Designing a minibinder against a Polaribacter GxxExxY protein

The target is the GxxExxY protein from Polaribacter: MEKNSESNYQFGEITNKIIQAFYQVYNEIGFGFEKEVYINSLDLAFKNLNLNSEKNREIEILFNNEKVGVYNANLIVEEKILVQVFCVENFFENLEQKVYNELKLSKYNIALILNFGIKPEFKRKQI

The starting binder is: LKTFPLIIKIPYDKKKDEENYKKVKAIVERKVKGKPNVRAYYNVDKELDLLHAVVFFDAYESDVQ

A model of the two together, with the target as the first chain:
Amino acid sequence: MEKNSESNYQFGEITNKIIQAFYQVYNEIGFGFEKEVYINSLDLAFKNLNLNSEKNREIEILFNNEKVGVYNANLIVEEKILVQVFCVENFFENLEQKVYNELKLSKYNIALILNFGIKPEFKRKQI
Amino acid sequence: LKTFPLIIKIPYDKKKDEENYKKVKAIVERKVKGKPNVRAYYNVDKELDLLHAVVFFDAYESDVQ
Repeated sequence: MEKNSESNYQFGEITNKIIQAFYQVYNEIGFGFEKEVYINSLDLAFKNLNLNSEKNREIEILFNNEKVGVYNANLIVEEKILVQVFCVENFFENLEQKVYNELKLSKYNIALILNFGIKPEFKRKQI
Repeated sequence: LKTFPLIIKIPYDKKKDEENYKKVKAIVERKVKGKPNVRAYYNVDKELDLLHAVVFFDAYESDVQ
């Protein structure tokens, strides 16, 4: 029970603060701006919640130990949580799968997907 | 008068979706009864099977210690 609870709720305090910041930004700004507005607003909200974050880190994609491409991590929180930001009308299954693939190719075990659409939505992906 | 956050999470069963929402909304209503400017956001975290409620409301600091 204790081991299963810990593995299912990794970094609960940190992720709760990320989710709180997400809704705070949405509540104060609303939808309709460019993605960079939300990335910058989240970074500021994280600092107010005593979370360290890095914006727009480029992550290399490797195949057979050779670089084959890169992707952009919109925010990395506490060097543990991958945060990807979207501004789409509806989540699509391929967007969730895309972030899951990004997570699998990273050193991180948790991703939060934050969508600043007409309806604010988040999704969690874990390995 | 300041804005305060309230975060509530309950177990979520997709077979009881409406019941789960009713339950969390009742908890929220009780906790923010009488508070002005309530805004509540609900989201199902399917990875953890949790229904999140993130609520913002106004209150005096002395009322929310």

All structures here are computed, and every gain or loss in binding is a model's judgment of a predicted interface, not a measurement.

1. The binder's N43, on strand 2, lies against target F122 and hydrogen bonds to its backbone, while loop residue L48 touches target R124. Can you order N43Y with L48I without worrying about losing binding? No, predicted binding drops sharply, and the model cannot place the binder reliably. Tyrosine may be too long to replace asparagine's backbone hydrogen bond, though this trial cannot separate the two changes.

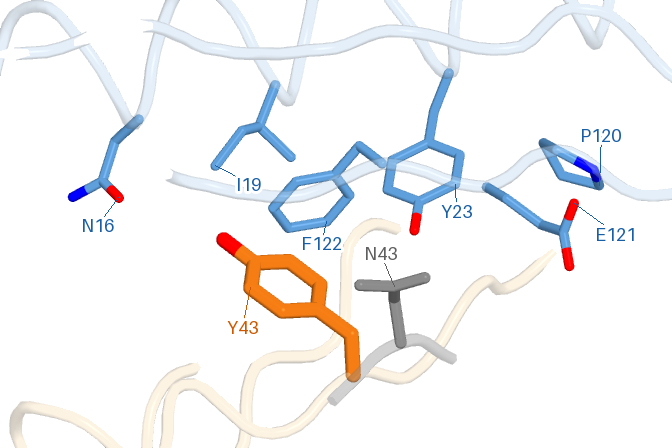
N43Y near target Y23, P120 and F122, with the old side chain gray, the new one orange and target residues blue. Each close-up shows one of several predicted models, with close polar atoms joined by dashes; some don't hold up in repeat predictions, and the text doesn't count them.

2. Binder D45, on strand 2, touches target F122 and forms a salt bridge with R124. On strand 3, F56 rests against target Y23, Q24 and N27. Does the D45N, F56L variant bind less well than the working design, still the starting sequence? Yes, it is predicted to bind far less well, with no trustworthy pose. Losing either the negative charge or the broad aromatic ring could be responsible.

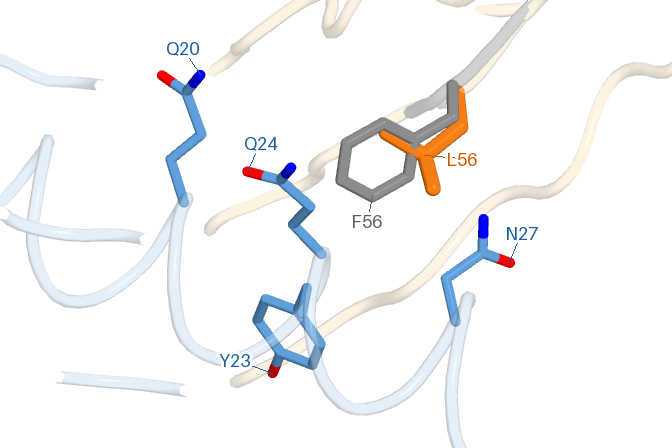
F56L near target Y23, Q24 and N27, with the variant overlaid on the earlier pose.

3. On the binder's first strand, F4 has no lasting target contact and I7 touches target Q20. Would F4L with I7M be a step backward? No, the model sees a step forward, and both changes enter the working design. L4 stays out of contact, while M7 reaches target N16 and I19 as well as Q20. Methionine's longer, flexible chain plausibly covers more of this helix, although neither change is tested alone.

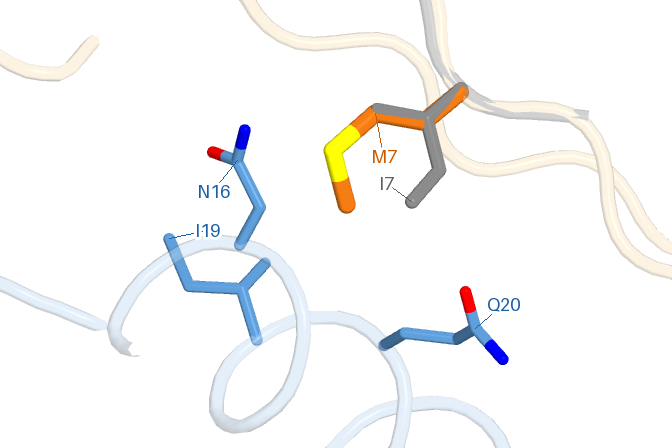
I7M beside target N16, I19 and Q20.

4. Binder L48 leans on target R124 from its loop. Can you safely order L48G? No, computed binding falls steeply, and the binder's placement becomes uncertain. Glycine leaves no side chain to cover the hydrocarbon part of the arginine, and it may also loosen the loop.

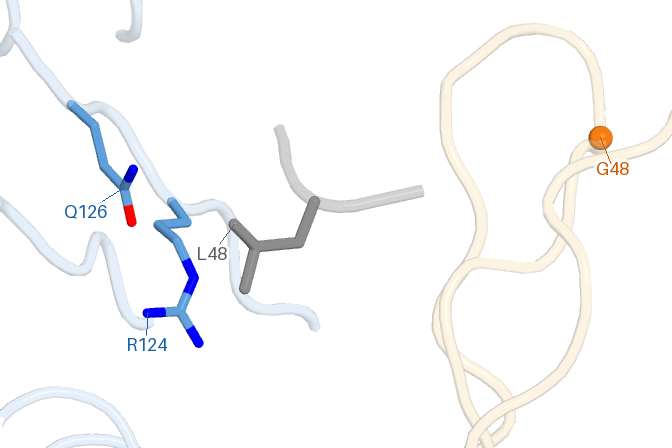
L48G near target R124 and Q126, with the variant superimposed on the earlier pose.

5. Binder Y41, on strand 2, contacts target Y23, Y26, N27 and P120 and hydrogen bonds to N27. H52, on strand 3, touches target F122. Does the Y41M, H52M variant bind less well than the working design? Yes, much less well in the prediction, which yields no dependable pose. Two flat rings become flexible chains that may fit the target's aromatic residues poorly, but their shares of the loss are unknown.

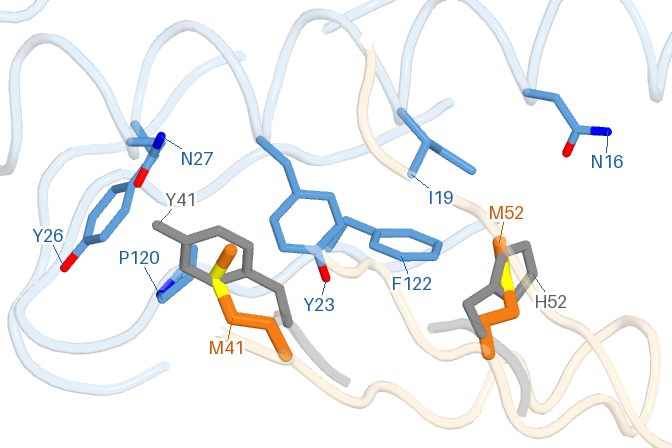
Y41M and H52M near target Y23, Y26, N27, P120 and F122.

6. The binder's loop residue E47 touches target R124 and Q126, and V54 on strand 3 touches target Y23. Would E47D with V54W set the binder back? Yes, predicted binding worsens. D47 forms a salt bridge with R124 and W54 reaches target N16, I19 and Y23, but the binder shifts. Its F56 picks up target Q20, while M7 loses N16, I19 and Q20. The bulky tryptophan may be displacing the methionine, so new contacts come at the expense of existing ones.

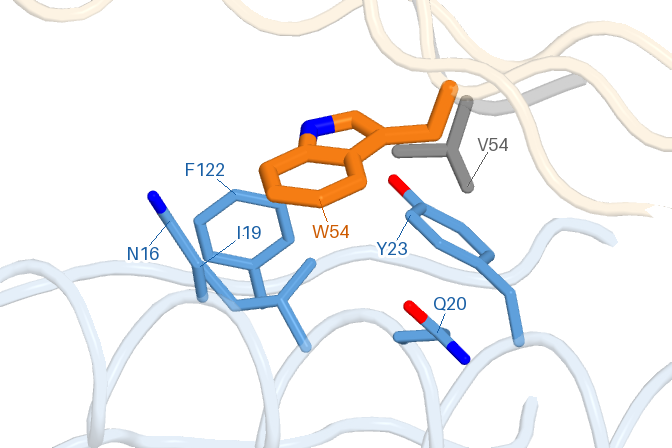
V54W beside target N16, I19 and Y23.

7. Binder R39, on strand 2, touches target N27, and E47 lies against target R124 and Q126. Can you order R39Y with E47Y and expect to keep binding? No, the model predicts a large loss and finds no convincing pose. Either ring might fit badly where a flexible, charged chain sat, and E47Y also removes a negative charge near R124.

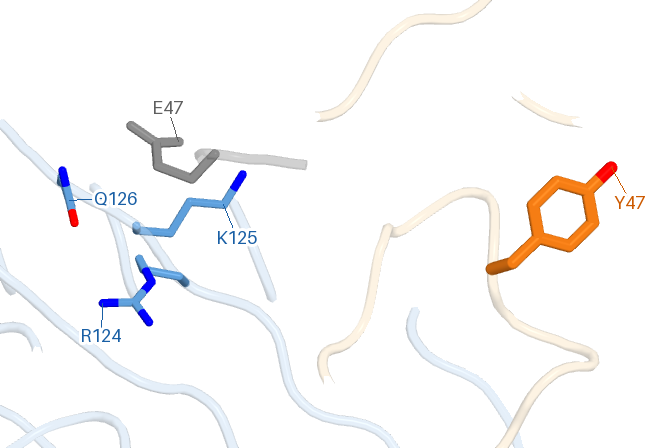
E47Y near target R124, K125 and Q126, with the variant placed on the earlier pose.

8. Binder M7 covers target N16, I19 and Q20, and L48 touches target R124. Does the M7W, L48M variant bind less well than the working design? Yes, far less well, according to the model. M48 still touches R124 and W7 adds target Y23, but the binder moves. Its N43 gains hydrogen bonds to Y23 and the P120 backbone, while Y41 loses its packing on Y23 and Y26 and its hydrogen bond to N27. The large ring at position 7 may lever Y41 out of place, though L48M could contribute.

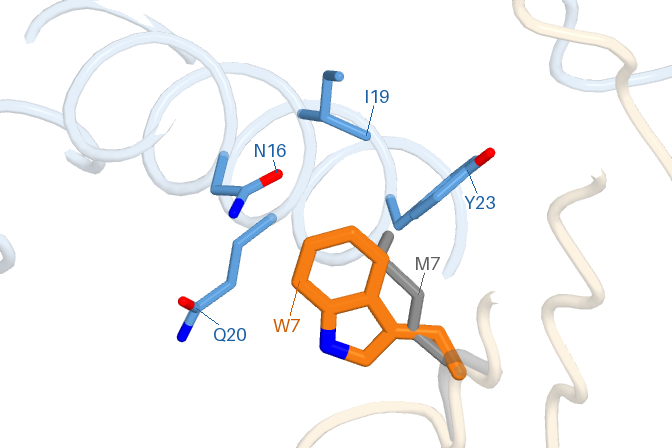
M7W near target N16, I19, Q20 and Y23, with the old binder overlaid on the new pose.

9. Binder D45 sits against target F122 and pairs its charge with R124. Would D45Y alone be a step backward? Yes, a long one in the prediction, with no reliable pose. Together with trial 2, which also removes this charge, the result suggests that a small acidic side chain suits the spot. Tyrosine's bulk may add to the damage.

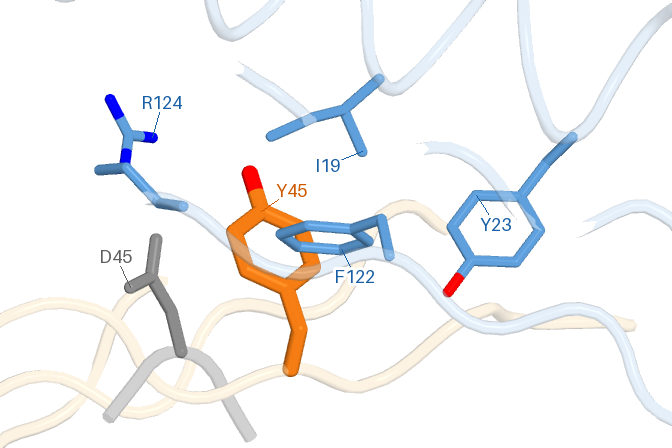
D45Y near target F122 and R124, with the variant superimposed on the earlier pose.

10. Binder Y41 nestles among target Y23, Y26, N27 and P120, with a hydrogen bond to N27. Can you order Y41F without worrying about losing binding? Yes, predicted binding holds steady, though the working design keeps tyrosine. F41 loses the hydrogen bond but touches all the same residues, so the ring appears to matter more than its hydroxyl.

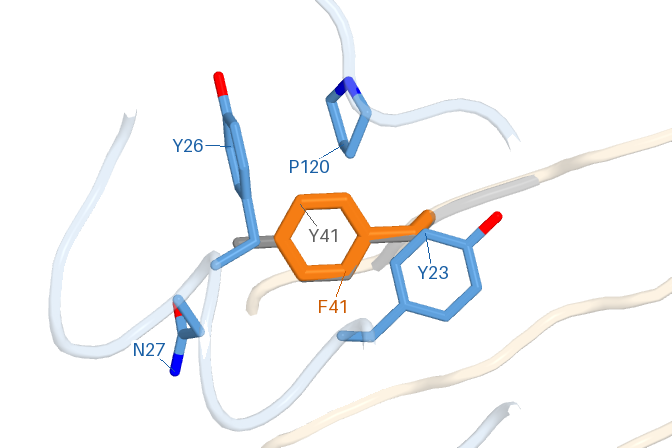
Y41F among target Y23, Y26, N27 and P120.

11. Binder H52 touches only target F122. Does the H52Y variant bind less well than the working design? No, it is predicted to bind better, and the change is carried forward. Y52 keeps F122, adds target I19 and hydrogen bonds to R124. The longer aromatic side chain seems well matched to a hydrophobic patch with a polar partner at its edge.

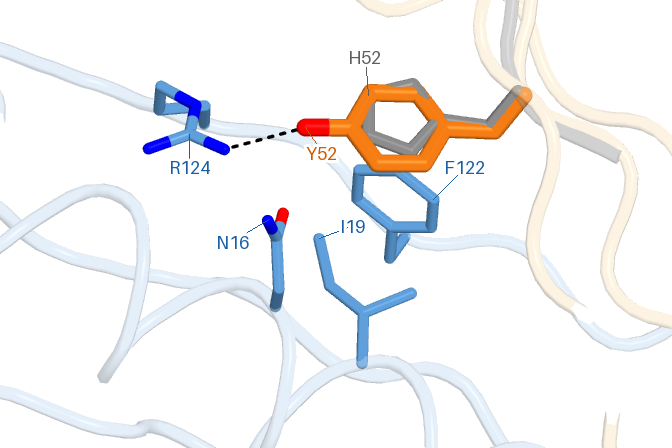
H52Y beside target I19, F122 and R124.

12. K23 and K31, on the binder's helix, make no steady contact with the target. Would K23E with K31R be a step backward? Yes, modelled binding worsens. Neither new side chain engages the target, and binder R39 loses its contact with target N27. The contacts offer no clear explanation, though an indirect effect of charge or helix packing is possible.

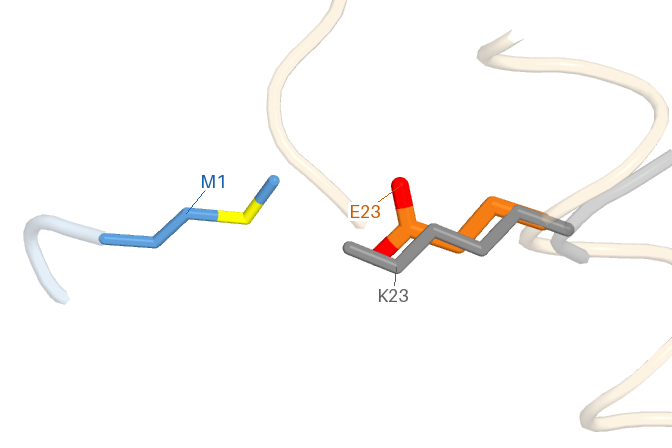
K23E on the binder, shown with target M1.

13. Binder K25 is another helix residue without a lasting target contact, while R39 touches target N27. Can you order K25E with R39K and expect binding to survive? Yes, it should hold steady by the model's estimate, and the working design stays as it is. E25 remains out of contact and K39 only grazes N27, which suggests that this contact contributes little.

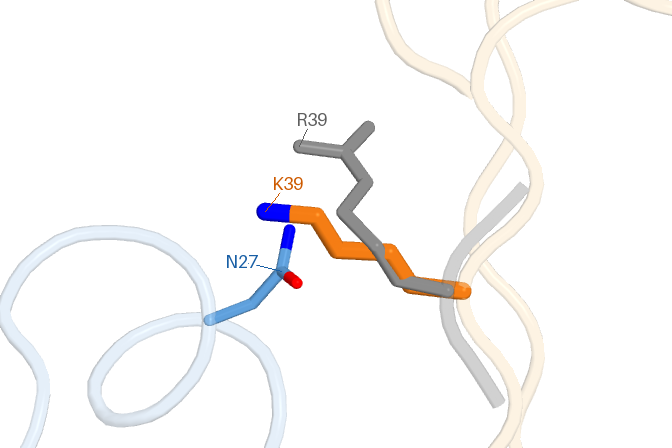
R39K, made together with K25E, near target N27.

14. Now take the binder's R39, beside target N27, on its own. Does the R39K variant bind less well than the working design? No, it is predicted to bind about as well, and is not adopted. Lysine keeps the positive charge but hardly reaches N27. Since that costs so little, losing the same contact is unlikely to explain trial 12.

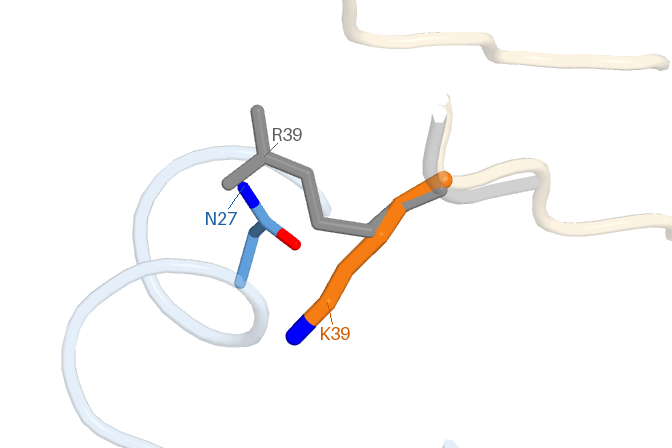
R39K alone, near target N27.

15. Binder K35 sits in a loop with no regular target contact, and R39 again starts against target N27. Would K35F with R39K set the binder back? No, the prediction is more like standing still, and neither change is kept. K39 just brushes N27 and F35 finds no partner. A hydrophobic ring presumably adds little when it has no target surface to cover.

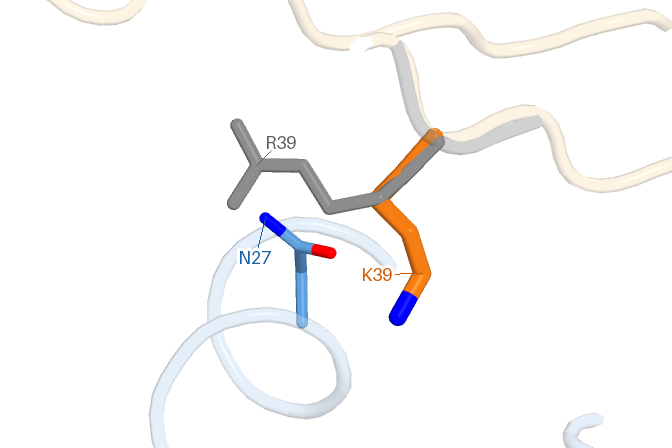
R39K, made together with K35F, near target N27.

16. V24 lies in the binder's helix and has no steady target contact. Can you order V24A without worrying about losing binding? Yes, computed binding is about the same, and the working design retains valine. Alanine makes no contact either, and it generally suits helices, which may be why the trimming is tolerated.

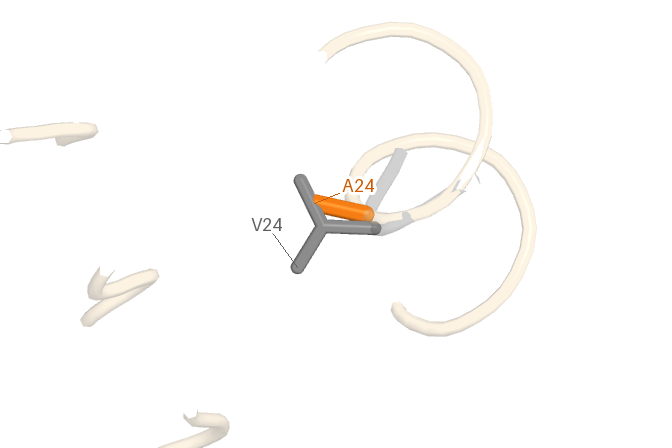
V24A, with no target residue close enough to draw.

17. Binder L48 rests on target R124. Does the L48I variant bind less well than the working design? No, the model rates it about equal, so leucine stays. I48 still touches R124, binder K9 packs against target N16, and binder E47 gains contact with target K125 and a hydrogen bond to the Q126 backbone, all without a clear benefit. Isoleucine apparently supplies the bulk that glycine lacks. This also points to N43Y as the likelier cause of the loss in trial 1, although the working design has changed since then.

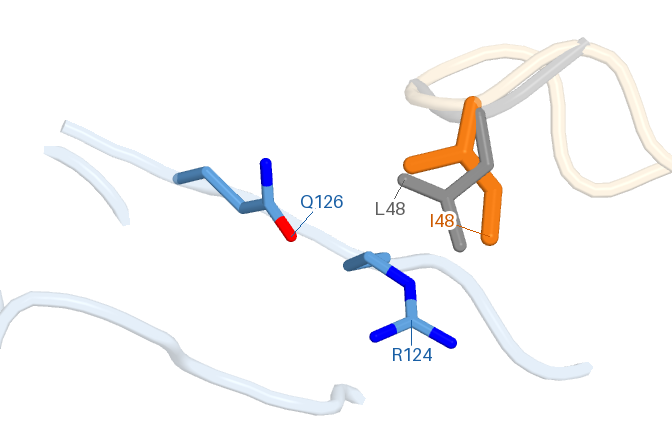
L48I near target R124 and Q126.

18. The binder's loop residue K46 has no lasting contact with the target. Would reversing its charge with K46E be a step backward? No, predicted binding hardly moves, and the change is not carried forward. E46 also stays out of contact, so charge seems to matter little here, even right next to D45.

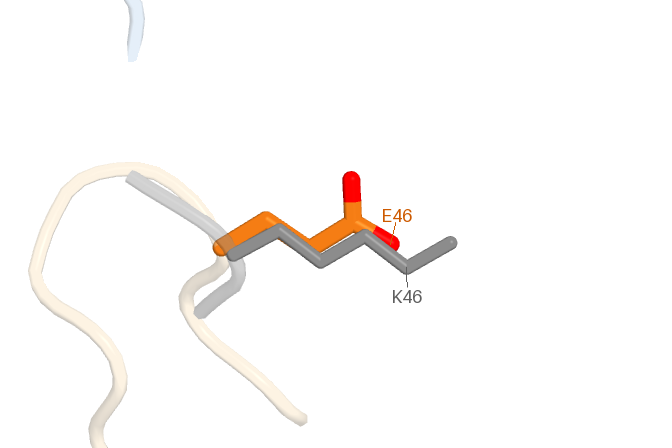
K46E, with no target residue near enough to show.

19. Binder Y41 contacts target Y23, Y26, N27 and P120, and F56 contacts target Y23, Q24 and N27. Can you safely order Y41W with F56Y? No, predicted binding drops a long way. W41 keeps Y23, Y26, P120 and a hydrogen bond to N27, while Y56 keeps Y23 and Q24 and hydrogen bonds to the Q20 and Q24 backbone. Yet neither packs against N27 any longer, and nor does binder R39. The larger rings may spoil the close fit around N27, though neither can be singled out.

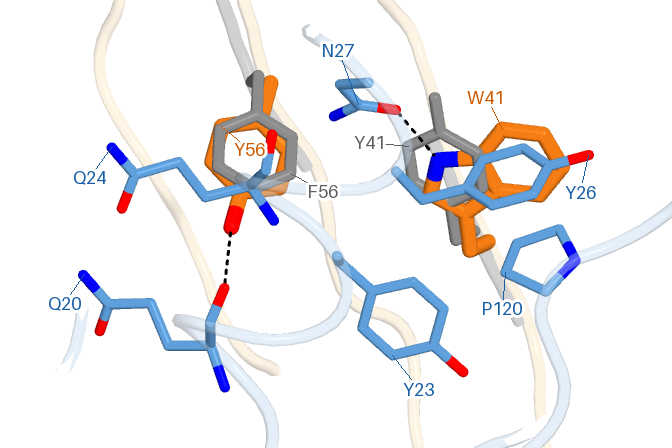
Y41W and F56Y near target Q20, Y23, Q24, Y26, N27 and P120.

The best design is the one reached in trial 11, carrying F4L, I7M and H52Y. It is predicted to bind far better than the starting binder, and the model is confident of its interface.

Its sequence is: LKTLPLMIKIPYDKKKDEENYKKVKAIVERKVKGKPNVRAYYNVDKELDLLYAVVFFDAYESDVQ

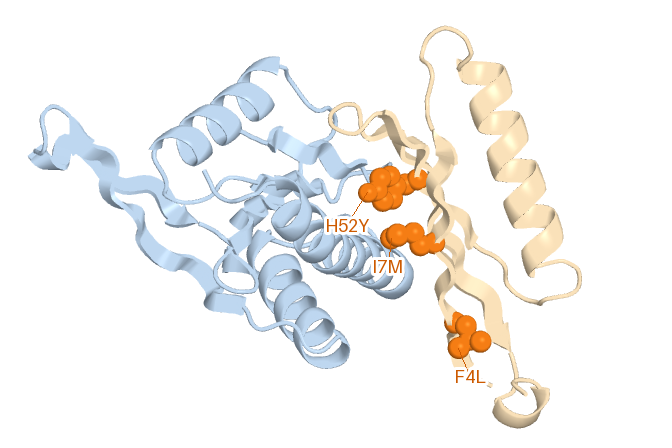
The whole final complex, with the target pale blue, the binder pale orange and the side chains that differ from the start as orange spheres.

The predictions favor a binder whose strands cover the target's helix from N16 to N27 and its neighboring stretch from P120 to Q126. Around target Y23 and N27, they favor tyrosine or phenylalanine at binder position 41, alongside the original V54 and F56. A flexible methionine at 7 appears to suit target N16, I19 and Q20, with binder P5 also touching Q20. Tyrosine at 52 links target I19, F122 and R124.

Along the target's strand, the model favors keeping binder N43 for its hydrogen bond to the F122 backbone, an acidic D45 to pair with R124, and leucine or isoleucine at 48 to lie against that arginine, with E47 reaching toward Q126. Binder position 39 accepts arginine or lysine, and the changes tried at 24, 25, 35 and 46 make little predicted difference.

The predictions argue against tyrosine at 45 and glycine at 48, and probably against tyrosine at 43. Every variant with tryptophan at 7, 41 or 54 also fares worse, though always with a second change present. Extra contacts seem to help this binder only when they leave its existing fit intact.